Designing a small binder for the ribonuclease P protein

The target is the protein component of ribonuclease P, the enzyme that trims the 5′ ends of transfer RNA precursors. The site spans an exposed beta strand and the neighboring helices and loops, where hydrophobic side chains lie among many arginines and lysines.

Target sequence: MRAYDSLRGRREFALVLRRGRKADAGGLTVFAFQAPRAPRRCKVGFILTKKVGNAVERNRFRRRCKCIFDQADTGERGHWYVVHATPPAIGLRFAPLRAALLSAVERSSKRALKTVLPSGST

Starting binder, 86 residues: EQDYEKLKREMNPEVAILIILGVYRGKGDTIEINLEDELSKEEKKKKYEKKVKKFAKELEDDEDVSKDEIKYLTKVLTKMVDRLGQ

All structures here are computed, so every effect on binding is a prediction rather than a measurement. Each step edits the template, the best design so far, and is compared with it.

1. Does Y4W/L35P enhance binding? Result: Yes, predicted binding improves. In the binder's first helix, Tyr4 rests against target Leu17 and Arg18, and the larger tryptophan also reaches Ala14. In a binder loop, Pro35 keeps leucine's contact with target Thr49 and adds Lys51. The broader packing may outweigh losses elsewhere, including the salt bridge from binder Glu10 to target Lys22. Both edits enter the template.

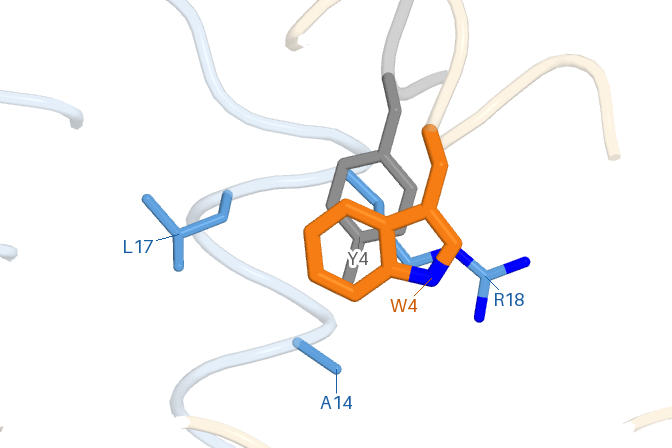
Y4W beside target Ala14, Leu17 and Arg18, with the old side chain gray, the new one orange and target residues blue. The close-ups each come from a single predicted structure, whose polar contacts are dashed; only those that persist from model to model count as bonds in the text.

2. How does affinity change with V23R/I31S? Result: Predicted affinity falls sharply, and the template stays. Binder Val23, in the second helix, normally sits against target Arg10, Phe13 and Ala14, while Ile31, on the binder's strand, meets target Phe13 and Ile47. The variant cannot be placed reliably, but charged and polar replacements plausibly suit this largely hydrophobic patch poorly.

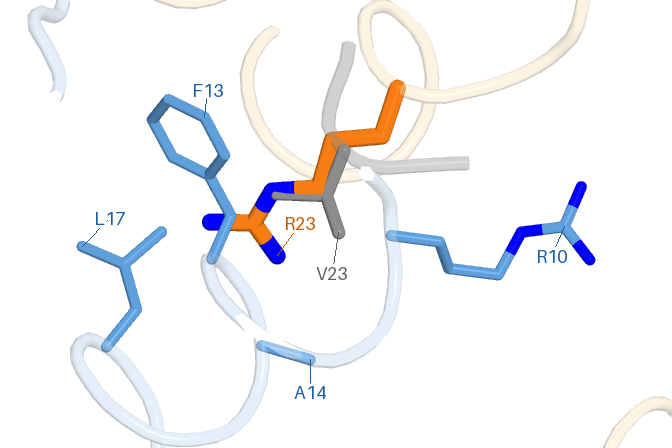
V23R laid onto the template's pose, near target Arg10, Phe13, Ala14 and Leu17.

3. After L7I/P35H, does the binder attach better? Result: No, it is predicted to attach less well. In the first helix, Ile7 keeps leucine's contact with target Phe31 and adds Leu17, while His35 touches target Thr49 and Lys51 as proline does. These contacts do not explain the loss, though binder Lys6 now approaches the like-charged target Arg21. Neither edit is kept.

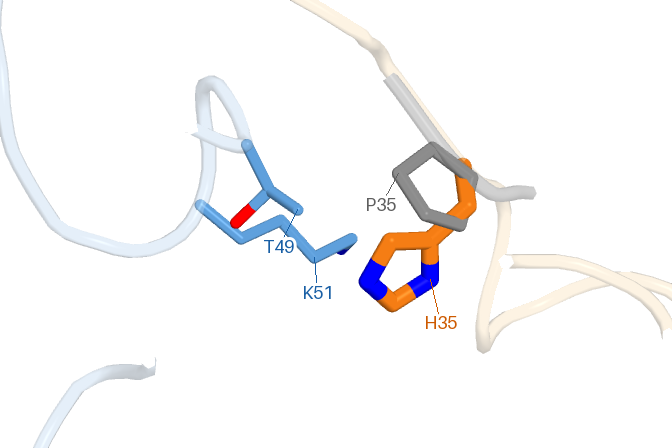
P35H beside target Thr49 and Lys51.

4. Does D29W/E32Y sacrifice binding strength? Result: Yes, modeled strength drops, and the pair is discarded. Binder Asp29, just before the strand, and Glu32, within it, form salt bridges with target Lys66 and Arg58, respectively. The aromatic replacements pack more widely, and Tyr32 hydrogen-bonds to target Arg62, but both bridges disappear. On this basic surface, complementary charge seems more valuable than bulk.

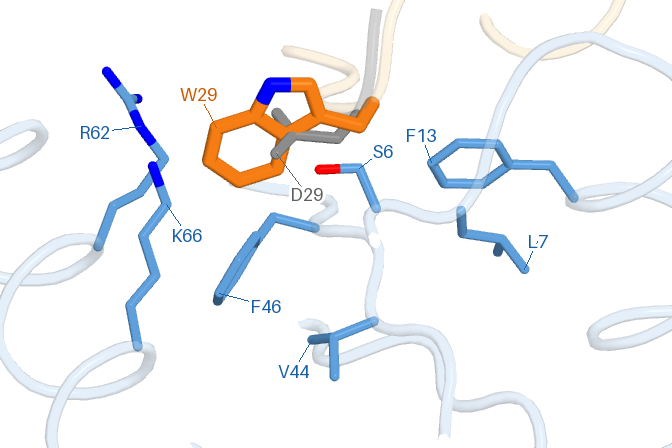
D29W among target residues including Ser6, Phe46, Arg62 and Lys66.

5. Is V23F/D37E likely to gain or lose affinity? Result: It is likely to lose a great deal, so the template stands. No dependable bound arrangement emerges. Phenylalanine may be too large for valine's place against target Phe13 and Ala14, though lengthening binder Asp37 could also disturb that loop residue's salt bridge with target Lys51.

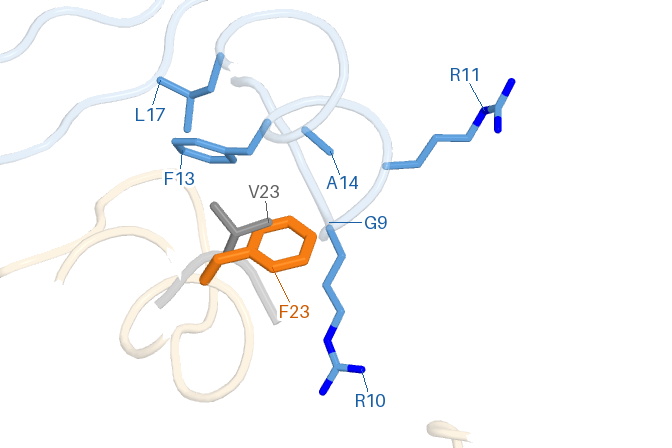
V23F among target residues including Arg10, Phe13, Ala14 and Leu17.

6. Does I19F/G28E improve binding? Result: No, predicted binding worsens, and both edits are dropped. Ile19, in the binder's second helix, touches target Ile47; phenylalanine also reaches Leu17, Phe31 and His84. Binder loop position 28 only grazes the target in either form. The contacts offer no clear cause, but the ring may fit awkwardly or the loop may need glycine's flexibility.

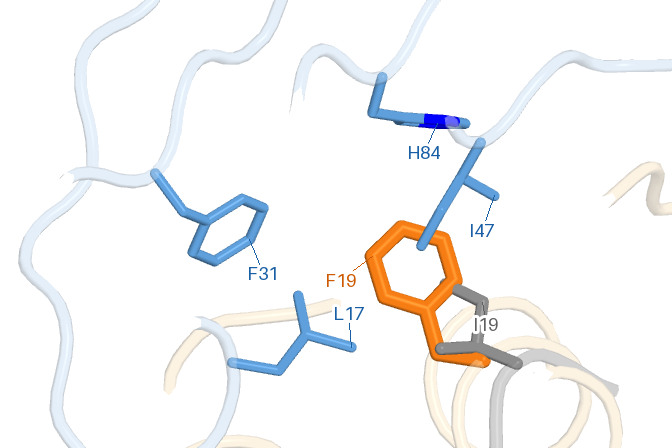
I19F beside target Leu17, Phe31, Ile47 and His84.

7. Does N34D/P35L enhance binding? Result: No, computed binding is essentially unaltered. Binder loop residue 34 lies against target Lys50 either way, and its new negative charge yields no salt bridge. Restoring Leu35 keeps the contact with target Thr49 but gives up Lys51, apparently at little cost. The template is unchanged.

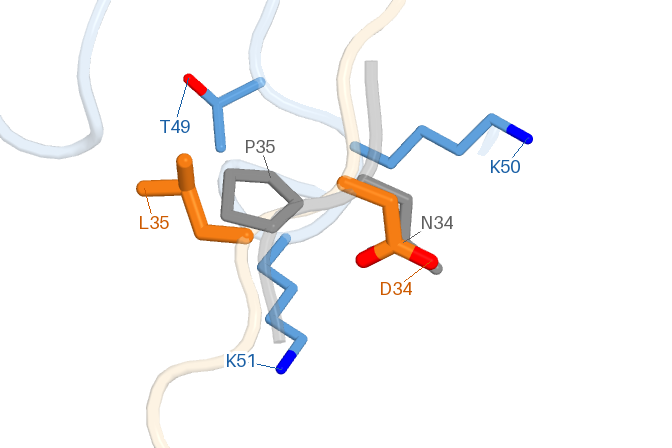
N34D/P35L beside target Thr49, Lys50 and Lys51.

8. What happens to affinity with V23N/D64K? Result: Predicted affinity falls steeply, and the variant is set aside. Its placement is too uncertain to read contacts. Asparagine would bring a polar amide against target Phe13 and Ala14, where valine fits. Binder loop residue Asp64 skims target Arg10, so a lysine there might add repulsion.

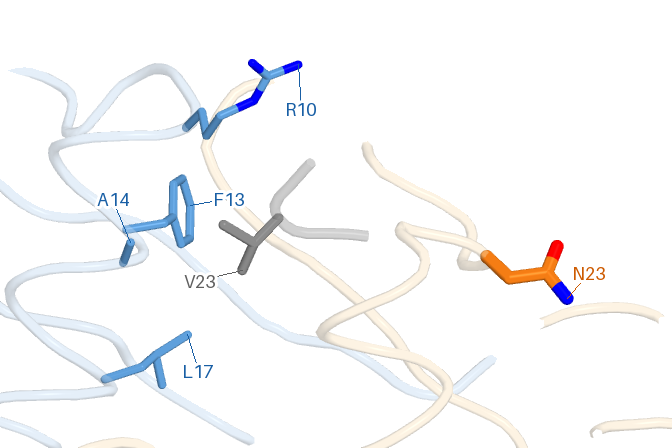
V23N superimposed on the template's pose, with target Arg10, Phe13, Ala14 and Leu17.

9. Does the binder attach better after M11Q/D37Y? Result: No, it is expected to attach far less well. Binder loop residue Met11 lightly brushes target Phe31 and His84, and Asp37 pairs with target Lys51. The edits make the first more polar and remove the second's charge, but without a trustworthy complex the cause remains open. Neither is retained.

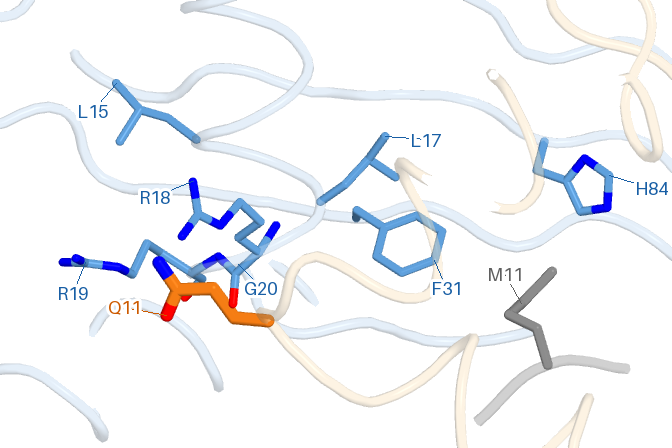
M11Q laid onto the template's pose, near target residues including Leu17, Phe31 and His84.

10. Does E10D/D29L sacrifice binding strength? Result: Yes, much of the predicted strength is lost, and the template stays. In the binder's first helix, the shorter Asp10 still touches target Lys22. Leu29 retains the backbone hydrogen bond with target Phe46 but loses aspartate's hydrogen bond to Ser6 and salt bridge to Lys66. As in step 4, removing these polar links is a likely cost.

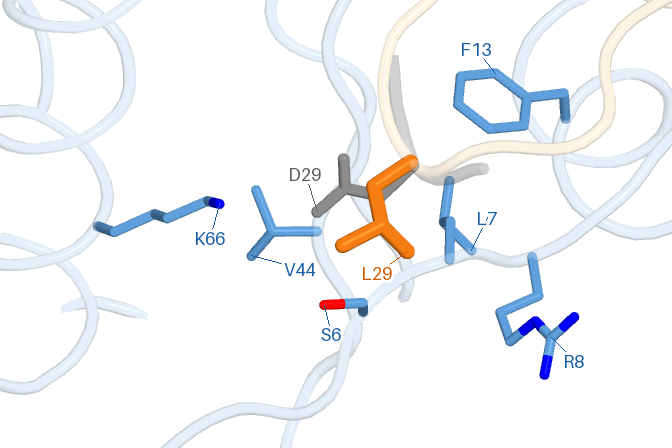
D29L among target residues including Ser6, Phe13, Val44 and Lys66.

11. Should W4Q/Y24E gain or lose affinity? Result: It is predicted to lose heavily and is discarded. Gln4 gives up tryptophan's packing against target Ala14 and Leu17 and scarcely reaches Arg18. In the second helix, Glu24 forms a salt bridge with target Arg10 but loses Tyr24's backbone hydrogen bond to it. That arginine also trades binder Asp62 for Glu69. New charge pairs apparently cannot make up for what the aromatic residues provide.

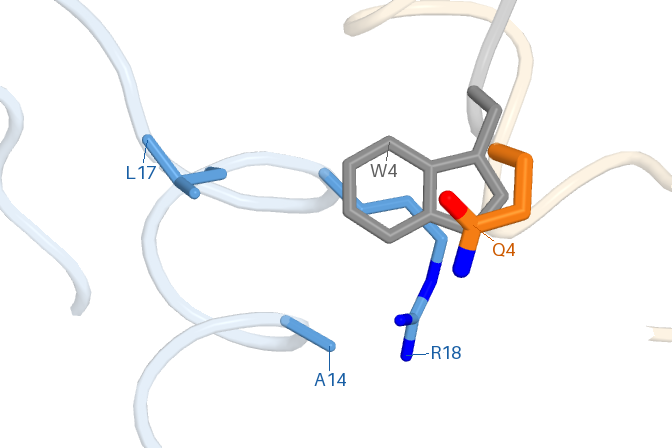
W4Q beside target Ala14, Leu17 and Arg18.

12. Does V23I/N34H improve binding? Result: No, modeled binding weakens, so neither edit stays. Ile23 meets the same target residues as valine, and His34 still touches target Lys50, but binder Trp4 loses its contact with target Leu17. Even one extra carbon at position 23 may shift nearby packing, although the histidine could contribute too.

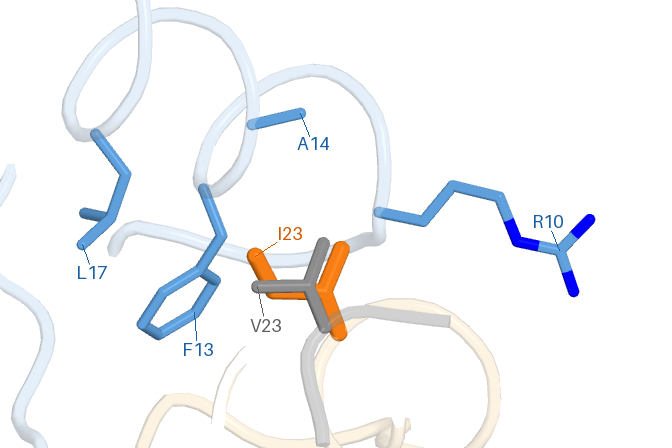
V23I beside target Arg10, Phe13, Ala14 and Leu17.

13. Does Y24L/D29P enhance binding? Result: No, predicted binding is greatly reduced, and the template stands. Leu24 no longer lies against target Arg10, and Pro29 loses aspartate's links to target Ser6 and Lys66. Both positions keep their backbone hydrogen bonds, which suggests that the side chains themselves matter.

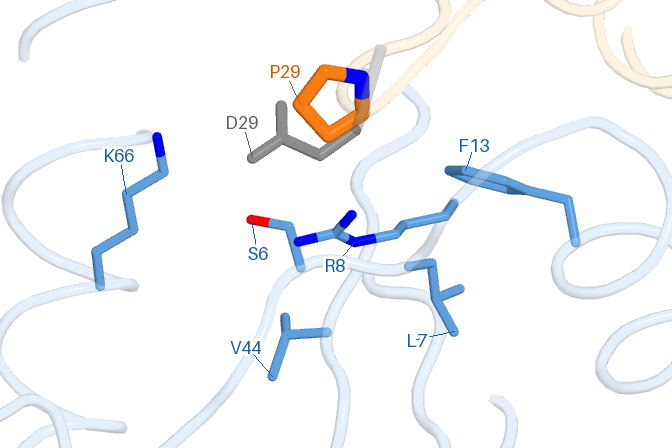
D29P among target residues including Ser6, Phe13, Val44 and Lys66.

14. How does affinity respond to K8F/P35L? Result: Predicted affinity holds steady, and the pair is not adopted. Position 8, in the binder's first helix, has no lasting target contact in either form. Leu35 again gives up target Lys51, and binder Glu10 leaves target Lys22. With step 7, this hints that Trp4 matters more than Pro35, though neither is tested alone.

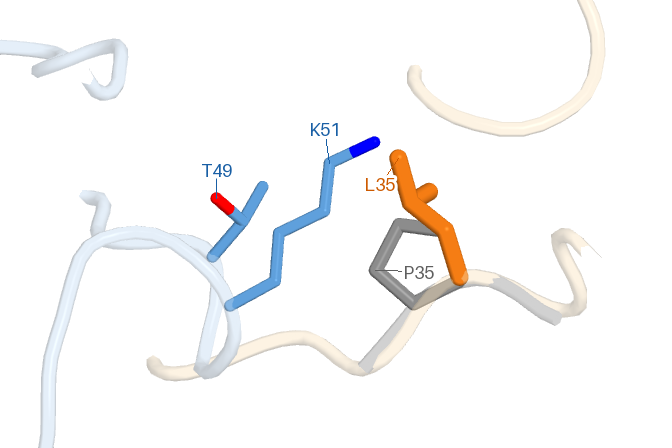
P35L beside target Thr49 and Lys51.

15. After D3T/K8E, does the binder attach better? Result: Yes, it is predicted to attach better, and both edits join the template. Near the binder's N-terminus, Asp3 touches target Arg18 and forms a salt bridge with Arg19, whereas threonine only grazes Arg18. Position 8 still makes no steady contact, while binder Met11 settles against target His84. The contacts do not readily explain the gain; Glu8 may suit the positive target at a distance.

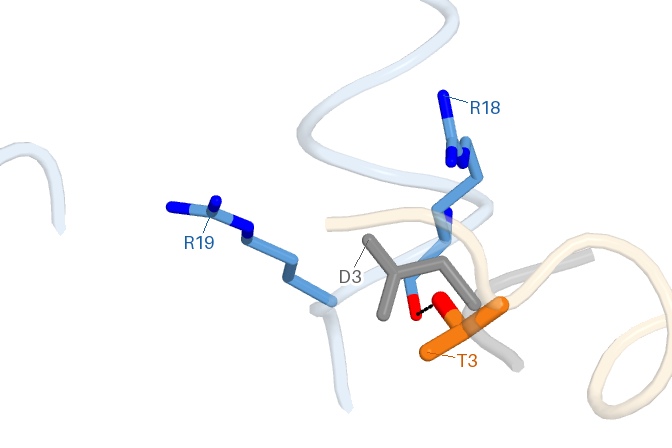
D3T beside target Arg18 and Arg19.

16. Does E10Q/V23M sacrifice binding strength? Result: Yes, computed strength declines, and the edits are dropped. Both new side chains keep their predecessors' partners. However, target Leu17 loses its contact with binder Trp4 and its backbone hydrogen bond from binder Lys6, while gaining a contact with binder Leu7. The longer methionine may unsettle the neighboring helix.

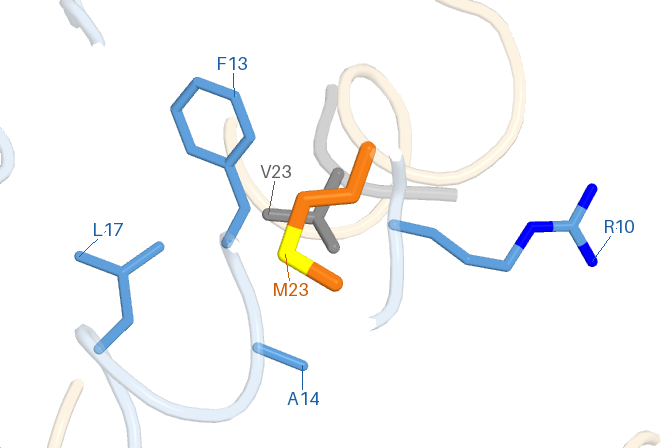
V23M beside target Arg10, Phe13, Ala14 and Leu17.

17. Is N34E/K75R likely to gain or lose affinity? Result: Likely neither; predicted affinity holds, as does the template. Glu34 rests against target Lys50 as asparagine does, without forming a salt bridge. Position 75, in the binder's fourth helix, has no persistent target contact before or after.

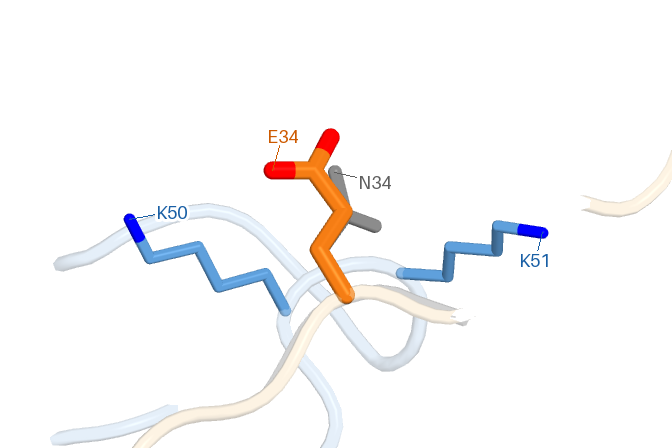
N34E beside target Lys50 and Lys51.

18. Does I19L/Y24F improve binding? Result: No, predicted binding is worse, and neither edit is kept. Leu19 still meets target Ile47, and Phe24 preserves tyrosine's contacts with target Arg10. Yet binder Trp4, Leu7 and Met11 lose target Leu17, Phe31 and His84, respectively. Altered branching or a missing hydroxyl may change how the helices sit.

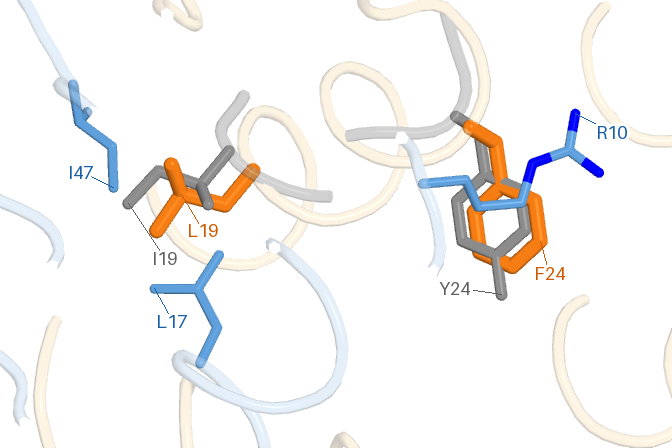
I19L/Y24F beside target Arg10, Leu17 and Ile47.

19. Does E1P/D37T enhance binding? Result: No, modeled binding is about the same, so the template remains. The binder's first residue loses a faint contact with target Arg18. Thr37 still lies against target Lys51 without aspartate's salt bridge, suggesting that this bridge is dispensable and that its loss alone would not explain step 5 or 9.

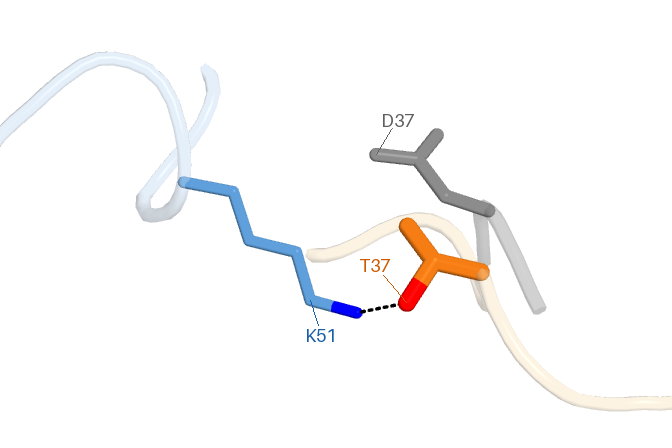
D37T beside target Lys51.

The best design comes from step 15 and carries D3T/Y4W/K8E/L35P. It is predicted to bind far better than the starting design, with a confidently modeled interface.

Final sequence: EQTWEKLEREMNPEVAILIILGVYRGKGDTIEINPEDELSKEEKKKKYEKKVKKFAKELEDDEDVSKDEIKYLTKVLTKMVDRLGQ

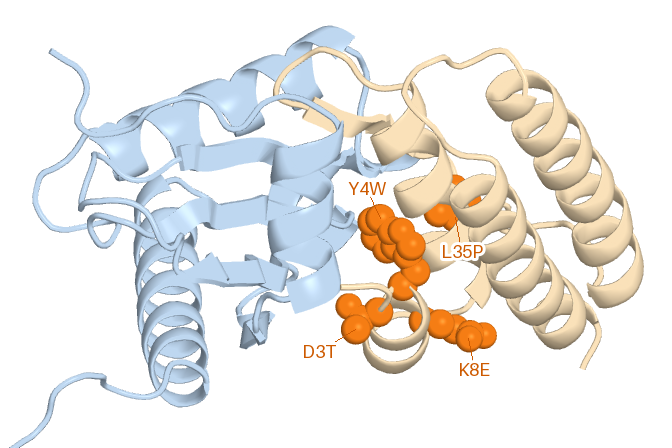
The final complex, with the target pale blue, the binder pale orange and side chains that differ from the start as orange spheres.

What does this target want from a binder? The predictions favor a backbone that pairs with its exposed strand: binder residues 29, 31 and 33 hydrogen-bond along target Phe46, Leu48 and Lys50. Beside this pairing, they favor closely fitted hydrophobic side chains. Binder Ile19, Val23 and Ile31 cover target Phe13, Ala14 and Ile47, a large ring at binder position 4 spans target Ala14, Leu17 and Arg18, and binder Tyr24 lies against target Arg10. Every variant replacing Val23 fares worse, with isoleucine and methionine in the milder cases, although each carries a second edit.

Acidic side chains appear most useful at binder Asp29, facing target Ser6 and Lys66, and perhaps Glu32, facing target Arg58. Binder positions 34, 35 and 37 tolerate some substitutions. The predictions argue against adding bulk or polarity at position 23, making position 29 hydrophobic, removing the rings at positions 4 and 24, or assuming that more contacts mean a better fit.